Designing a nanobody against a Ferroglobus cobalamin B12-binding domain protein

The starting design is a nanobody of 114 residues, set against a cobalamin B12-binding domain protein from Ferroglobus. Nothing here is measured: all structures and effects on binding are predicted by a model.

Target: MAEKKRRLRVLIAKTGLDGHDKAAKILALYLRNAGYEVLYTGLRRTIDEIVKTAIEEDVDVIGLSFYSGVHLPATQELMQKLKEANVEDIVVVVGGVIPKKDVKKLKEMGVAEVFPVGTRIDHVLDFFKKLEEEICHD

Starting nanobody: QVQLQESGGGLVQAGGSLRLSCAASGSLSSANSAGWYRQAPGKQREFVAISIGSFEKYAGSVKGRFTISRDNAKNTVYLQMNSLEPEDTAVYYCNVRYSRTYYWGQGTQVTVSA

Co-folded model of the target and the binder:
């Protein structure tokens, strides 16, 4: 039997008081259907809880989903906590209601890609496909 | 399993340059990430630079001065350090991650004199 190739592990997370979870759940389903290993935190996790889960589950990617305008401070806190835990090799992406002016700010923090609302799902999936090809080897 | 060996450290005057190398005994193209950390005497180890596929991150204190690169054919990751300052003095460690396992080198000393 040929051994199965390693697949990306993706943690989809929501933090703060944001109660909008439909887009995050739909993304998780698309990623699972594409064959990735996907974990979804549920609503209202603290950044500490997200980091702990990411480390314990050995994820490759954290995807933060925002619909409440706290994307800059929450992402800054996430990046600082990953730095403090010496797991800066975890890739971070951000999606949701993200003003265009904030995309550059997020990338300057070390976010690999930003997917504002209206981004085509096939464009999002292309990012994950390329990342898997680059880091998941036999 | 995987052994990492840093080289290229030494004594350099402020404003100078050094190129660190880290040779891996395993395939570097199979790694999730390869990067550099440093530790000055009496301080905690701190992040310097990391390569994750085609994506690169740098600590703010070195951005614009240091460049990470790698040569997968030679299983070697490099750190080009330009415009060195005395505050860059530290032992520099190579780090490579394979899945859930982190491998560290023994370190190479960089000393930047005023």

Numbering runs sequentially along each chain, not by an antibody scheme. The nanobody's CDR3 faces target D58 and D89, CDR1 reaches H137, and framework residue F47 rests against E88. CDR2 spans target E88 to V91, A112 and the helix bearing E134.

Each trial alters the reference, meaning the best design so far. Replaced residues are always the nanobody's, and their partners the target's.

1. S33 in CDR1 grazes D89. In CDR3, R97 forms salt bridges with D58 and D89, and Y102 hydrogen-bonds to D89. Is predicted binding gained or reduced with S33H/R97F/Y102P? Greatly reduced, and the model cannot place the variant reliably. Removing two polar partners of D89 is a likely cause, though the replacements are not separated.

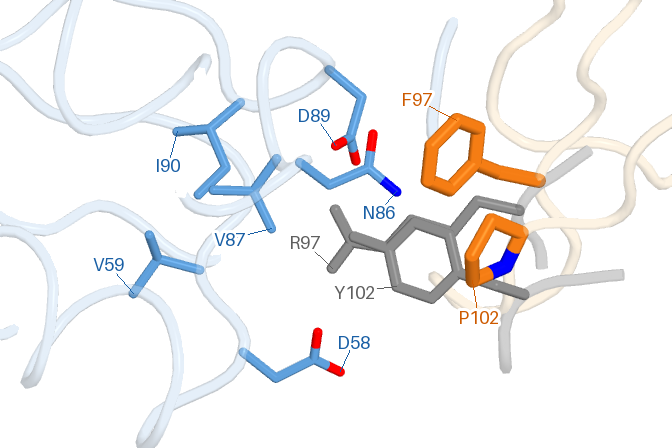
R97F and Y102P near target D58 and D89, with old side chains gray, new ones orange and target residues blue. In every panel, a dashed line is a polar contact in that particular model; some don't hold up in repeat predictions, and the text doesn't count them.

2. S54 in CDR2 hydrogen-bonds to E134 through backbone and side chain, while S99 in CDR3 brushes R6 and D58. With S54Y/S99R, is modelled binding tightened or loosened? Loosened, by the look of it, with no dependable pose. Tyrosine may crowd the E134 helix, or the new arginine may repel R6.

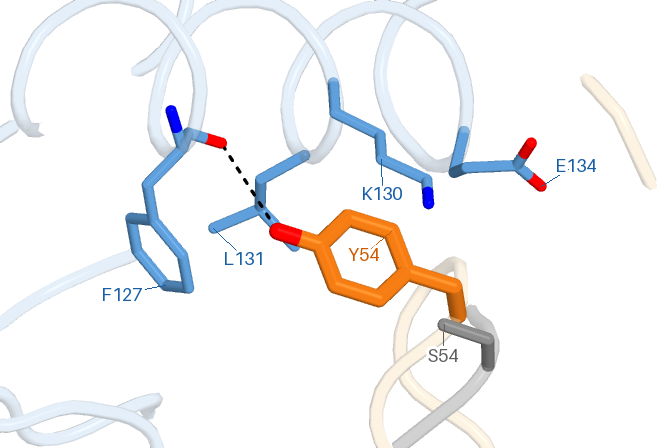
S54Y beside target F127, K130, L131 and E134.

3. F55 in CDR2 leans against A112. Does the F55V variant retain less predicted affinity than the reference? No, it holds more, and becomes the reference. Valine keeps the A112 contact, so a compact hydrophobic group seems sufficient, though the contacts do not explain the gain.

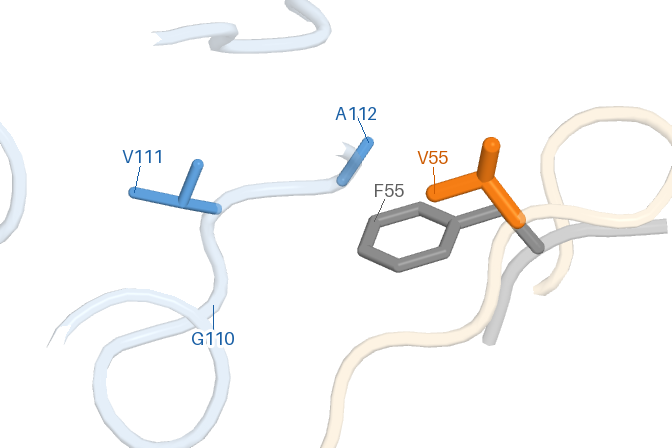
F55V beside target G110, V111 and A112.

4. S54 has its two hydrogen bonds to E134. Is computed binding gained or reduced with S54T? Sharply reduced, and the placement becomes uncertain. Threonine keeps a hydroxyl, so its extra methyl probably crowds the site or disturbs the loop's shape.

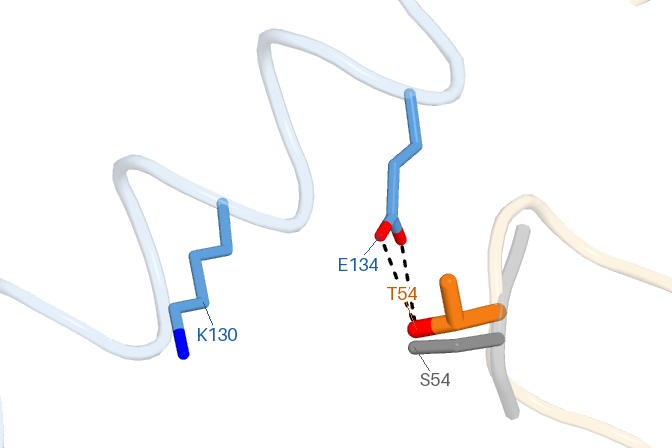
S54T beside target K130 and E134.

5. In CDR1, S30 lightly touches H137, and N32 skims R6 and I135. With S30R/N32Y, is predicted binding tightened or loosened? Much tightened, it appears, and both replacements carry forward. Y32 hydrogen-bonds to D60 and lies against I135, while R30 only grazes H137 and D138. R97 and R100 lose their close packing with D89 and D58, respectively. Tyrosine plausibly suits this mix of acidic and hydrophobic surface, but its share is not isolated.

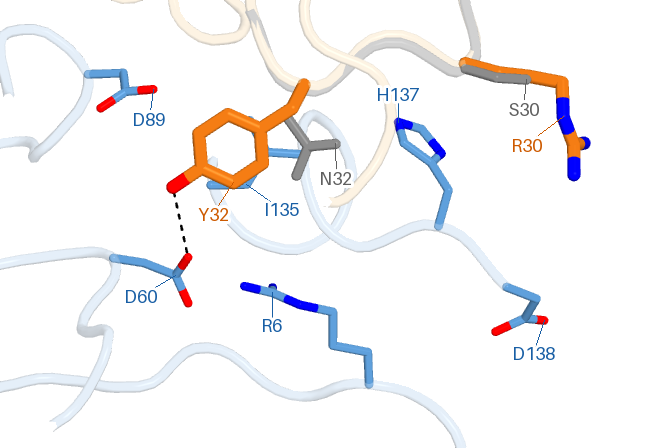
N32Y and S30R near target D60, I135, H137 and D138.

6. A31 in CDR1 brushes E134 and H137, E56 in CDR2 has no lasting partner, and R100 in CDR3 forms a salt bridge with D58. Does the A31S/E56I/R100Y variant retain less modelled affinity than the reference? No, it holds more, and all three are kept. Y100 hydrogen-bonds to R6, and R30 gains a salt bridge with D138. S31 still touches only lightly, and I56 makes no steady contact. The new bonds may help, as may shedding a negative charge near an acidic surface.

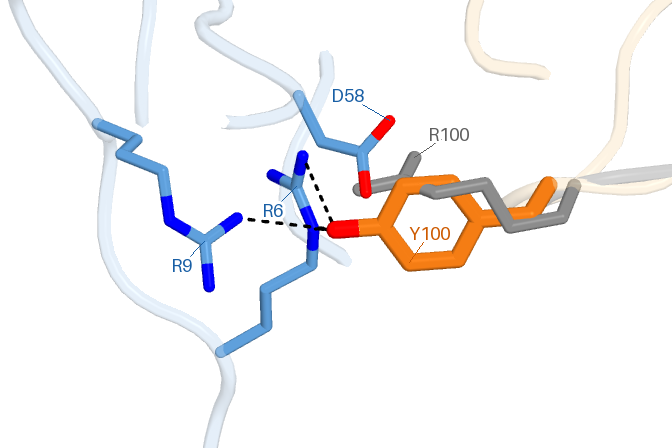
R100Y near target R6, R9 and D58.

7. Y32 hydrogen-bonds to D60 and nestles against it and I135, while Y102 bonds to and rests on D89. Is predicted binding gained or reduced with Y32N/Y102S? Greatly reduced. The nanobody sits differently, with N32 making no stable contact and S102 just reaching K130 and E134. The shorter side chains probably cannot hold the earlier position.

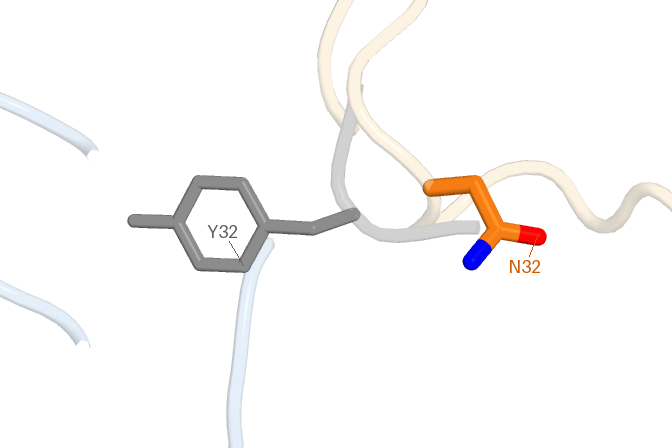
Y32N, with the old binder laid onto the new pose and no target residue near enough to draw.

8. K57 in CDR2 hydrogen-bonds to the backbone of E88 and I90. With K57D, is computed binding tightened or loosened? Severely loosened, by the look of it, with no trustworthy pose. Aspartate cannot donate hydrogen bonds to backbone carbonyls, and its charge likely repels this acidic loop.

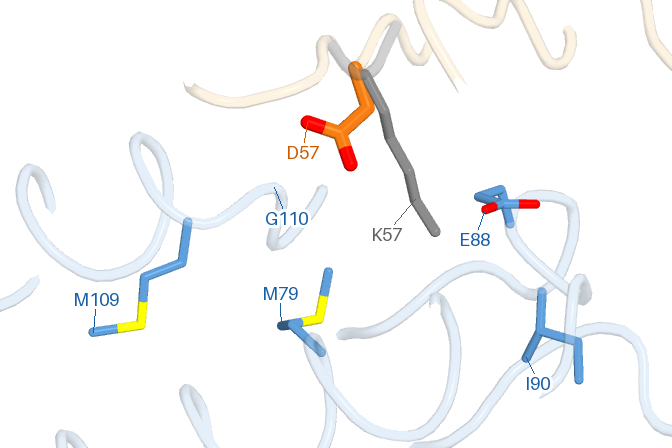
K57D laid onto the earlier design's pose, near target E88, I90, M109 and G110.

9. R97 forms a salt bridge with D89, though it lies near the positive R6. Does the R97V variant retain less predicted affinity than the reference? Yes, far less, and the model settles on no clear placement. The salt bridge apparently outweighs any repulsion from R6.

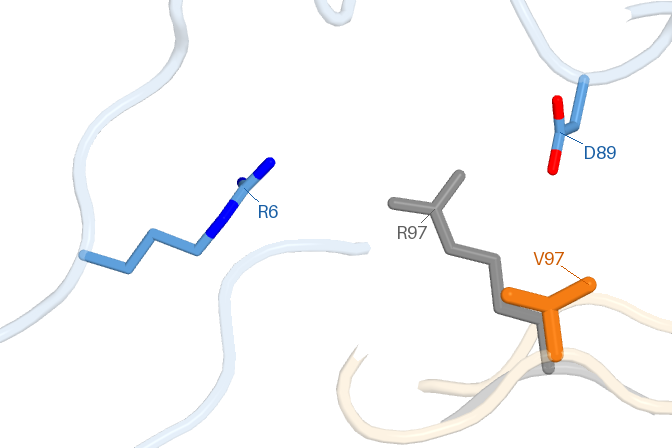
R97V laid onto the earlier design's pose, near target R6 and D89.

10. S29 in CDR1 grazes H137, Y32 engages D60 and I135, and G53 in CDR2 skims E134 and I135. Is modelled binding gained or reduced with S29D/Y32W/G53D? Heavily reduced, and the pose is in doubt. Two new acids near the target's acidic end could be responsible, as could tryptophan's bulk and lack of a hydroxyl.

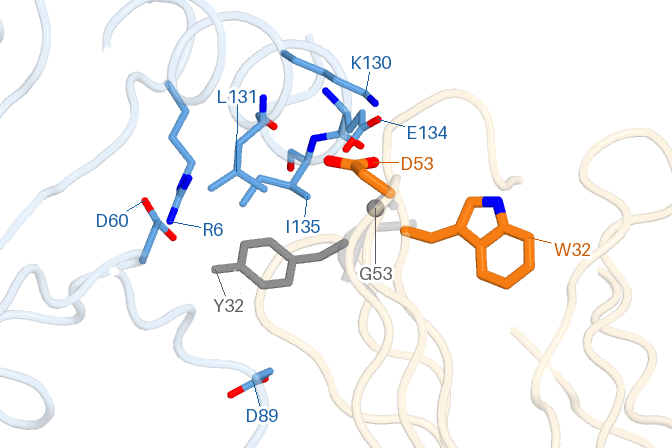
Y32W and G53D laid onto the earlier design's pose, near target D60, E134 and I135.

11. I52 in CDR2 fits against D89 and V91. With I52P, is predicted binding tightened or loosened? Greatly loosened, it seems, with no reliable placement. Proline probably gives up that hydrophobic fit and may also distort the backbone.

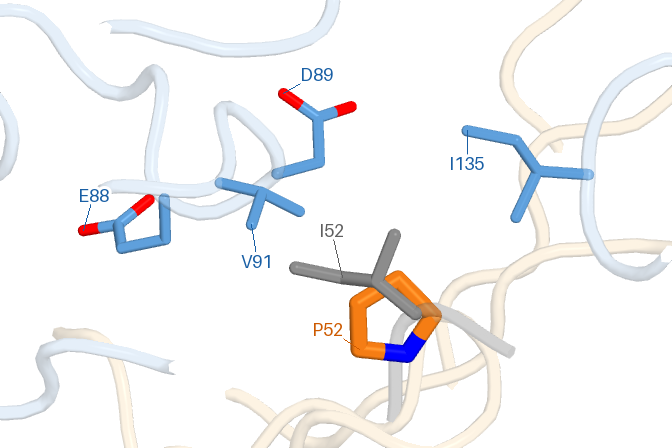
I52P laid onto the earlier design's pose, near target D89, V91 and I135.

12. Y100 hydrogen-bonds to R6. Does the Y100S variant retain less computed affinity than the reference? No, it retains about the same, and the reference stands. Serine finds no steady partner, which suggests that the bond to R6 contributes little.

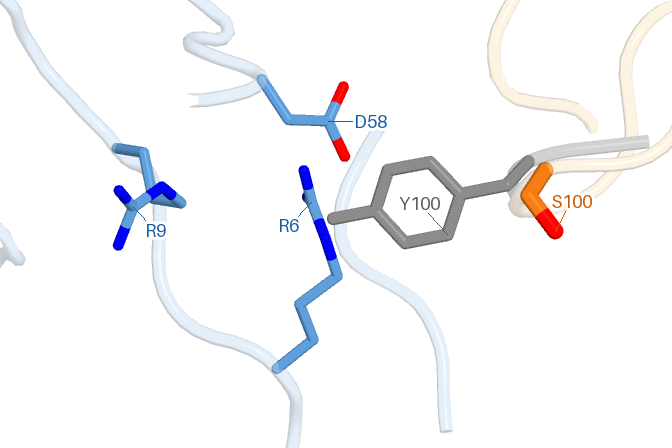
Y100S near target R6, R9 and D58.

13. I52 lies against D89 and V91. Is predicted binding gained or reduced with I52H? Steeply reduced, and the model is unsure where the nanobody sits. A flat, polar ring is likely a poor match for V91. Together with the proline result, this points to a need for isoleucine's shape and hydrophobicity.

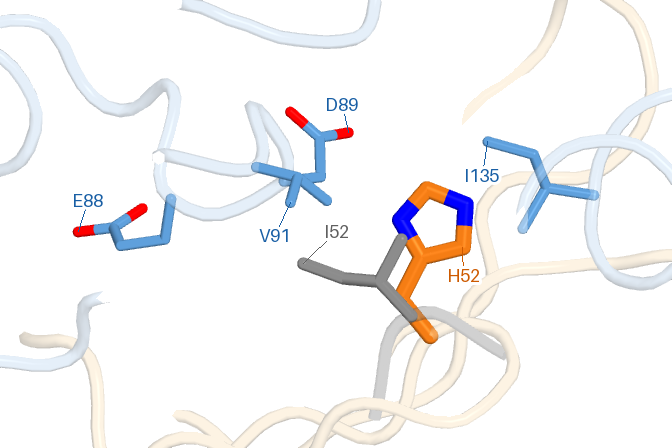
I52H laid onto the earlier design's pose, near target D89, V91 and I135.

14. R30 forms a salt bridge with D138, and Y100 bonds to R6. With R30S/Y100R, is modelled binding tightened or loosened? Loosened, by the look of it. S30 merely brushes H137. R100 forms salt bridges with D58 and D60 and a hydrogen bond to the D58 backbone, but sits close to R6. Losing the D138 bridge, repulsion from R6, or both may outweigh these gains.

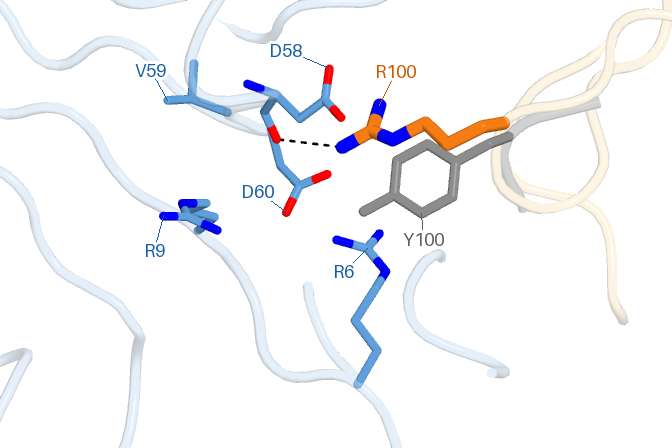
Y100R near target R6, D58 and D60.

15. Y32 and Y102 hydrogen-bond to D60 and D89, respectively. Does the Y32F/Y102R variant retain less predicted affinity than the reference? Yes, far less. F32 rests against R6, I135 and C136 but loses D60, while R102 forms a salt bridge with D89 without tyrosine's packing. Nanobody Y37 gains contact with E88, and R97 a salt bridge with D60. These additions apparently cannot make up for what one or both tyrosines supply.

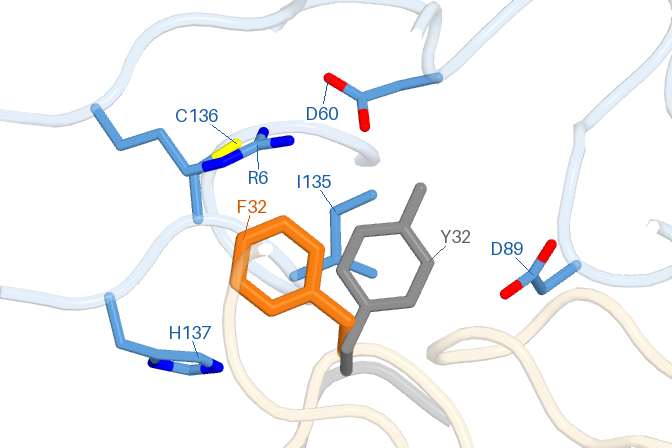
Y32F near target R6, D60, I135 and C136.

16. S33 just touches D89, and S54 hydrogen-bonds twice to E134. Is computed binding gained or reduced with S33Y/S54Y? Greatly reduced, with no convincing pose. Either ring may be too bulky. Every tested variant that enlarges S54 fares worse, although only S54T isolates that position.

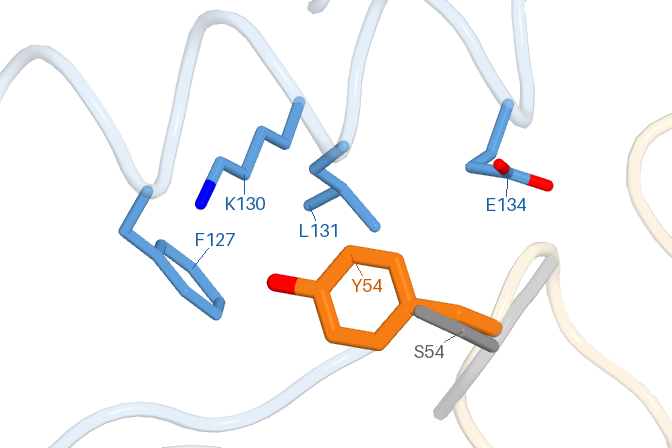
S54Y beside target F127, K130, L131 and E134.

The best design overall comes from trial 6 and carries S30R/A31S/N32Y/F55V/E56I/R100Y. It is predicted to bind far better than the starting design, and its interface is modelled with confidence. That model also shows framework hydrogen bonds from nanobody Y37 to target E88 and from nanobody K63 to the backbone of target E108.

Final nanobody: QVQLQESGGGLVQAGGSLRLSCAASGSLSRSYSAGWYRQAPGKQREFVAISIGSVIKYAGSVKGRFTISRDNAKNTVYLQMNSLEPEDTAVYYCNVRYSYTYYWGQGTQVTVSA

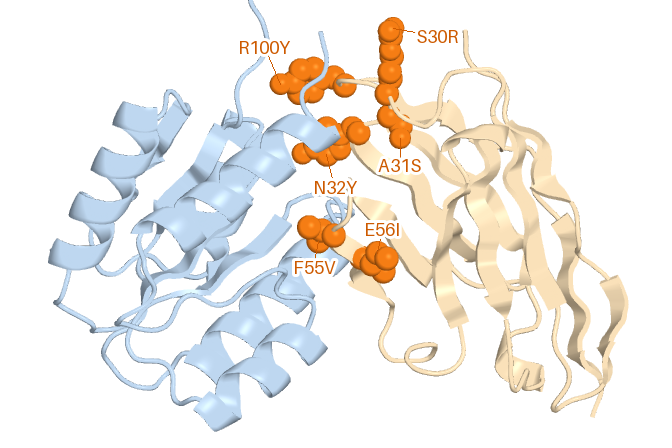
The whole final complex, with the target pale blue, the nanobody pale orange and side chains that differ from the start as orange spheres.

The predictions favor a binder that meets this target's acidic loops with positive charges and hydrogen-bond donors, and its hydrophobic spots with well-fitted side chains. Single replacements give the clearest support to arginine at nanobody position 97 for D89, lysine at 57 for the E88 and I90 backbone, isoleucine at 52 against V91, serine at 54 for E134, and valine over phenylalanine at 55 beside A112. Combined replacements suggest tyrosine at 32 for D60 and I135, tyrosine at 102 for D89, and arginine at 30 for D138. Position 100 accepts tyrosine or serine about equally.

The predictions argue against an acid at 57, added bulk at 54, proline or histidine at 52, and a hydrophobic residue at 97. They also caution against trading away the tyrosines at 32 and 102, even when new salt bridges appear.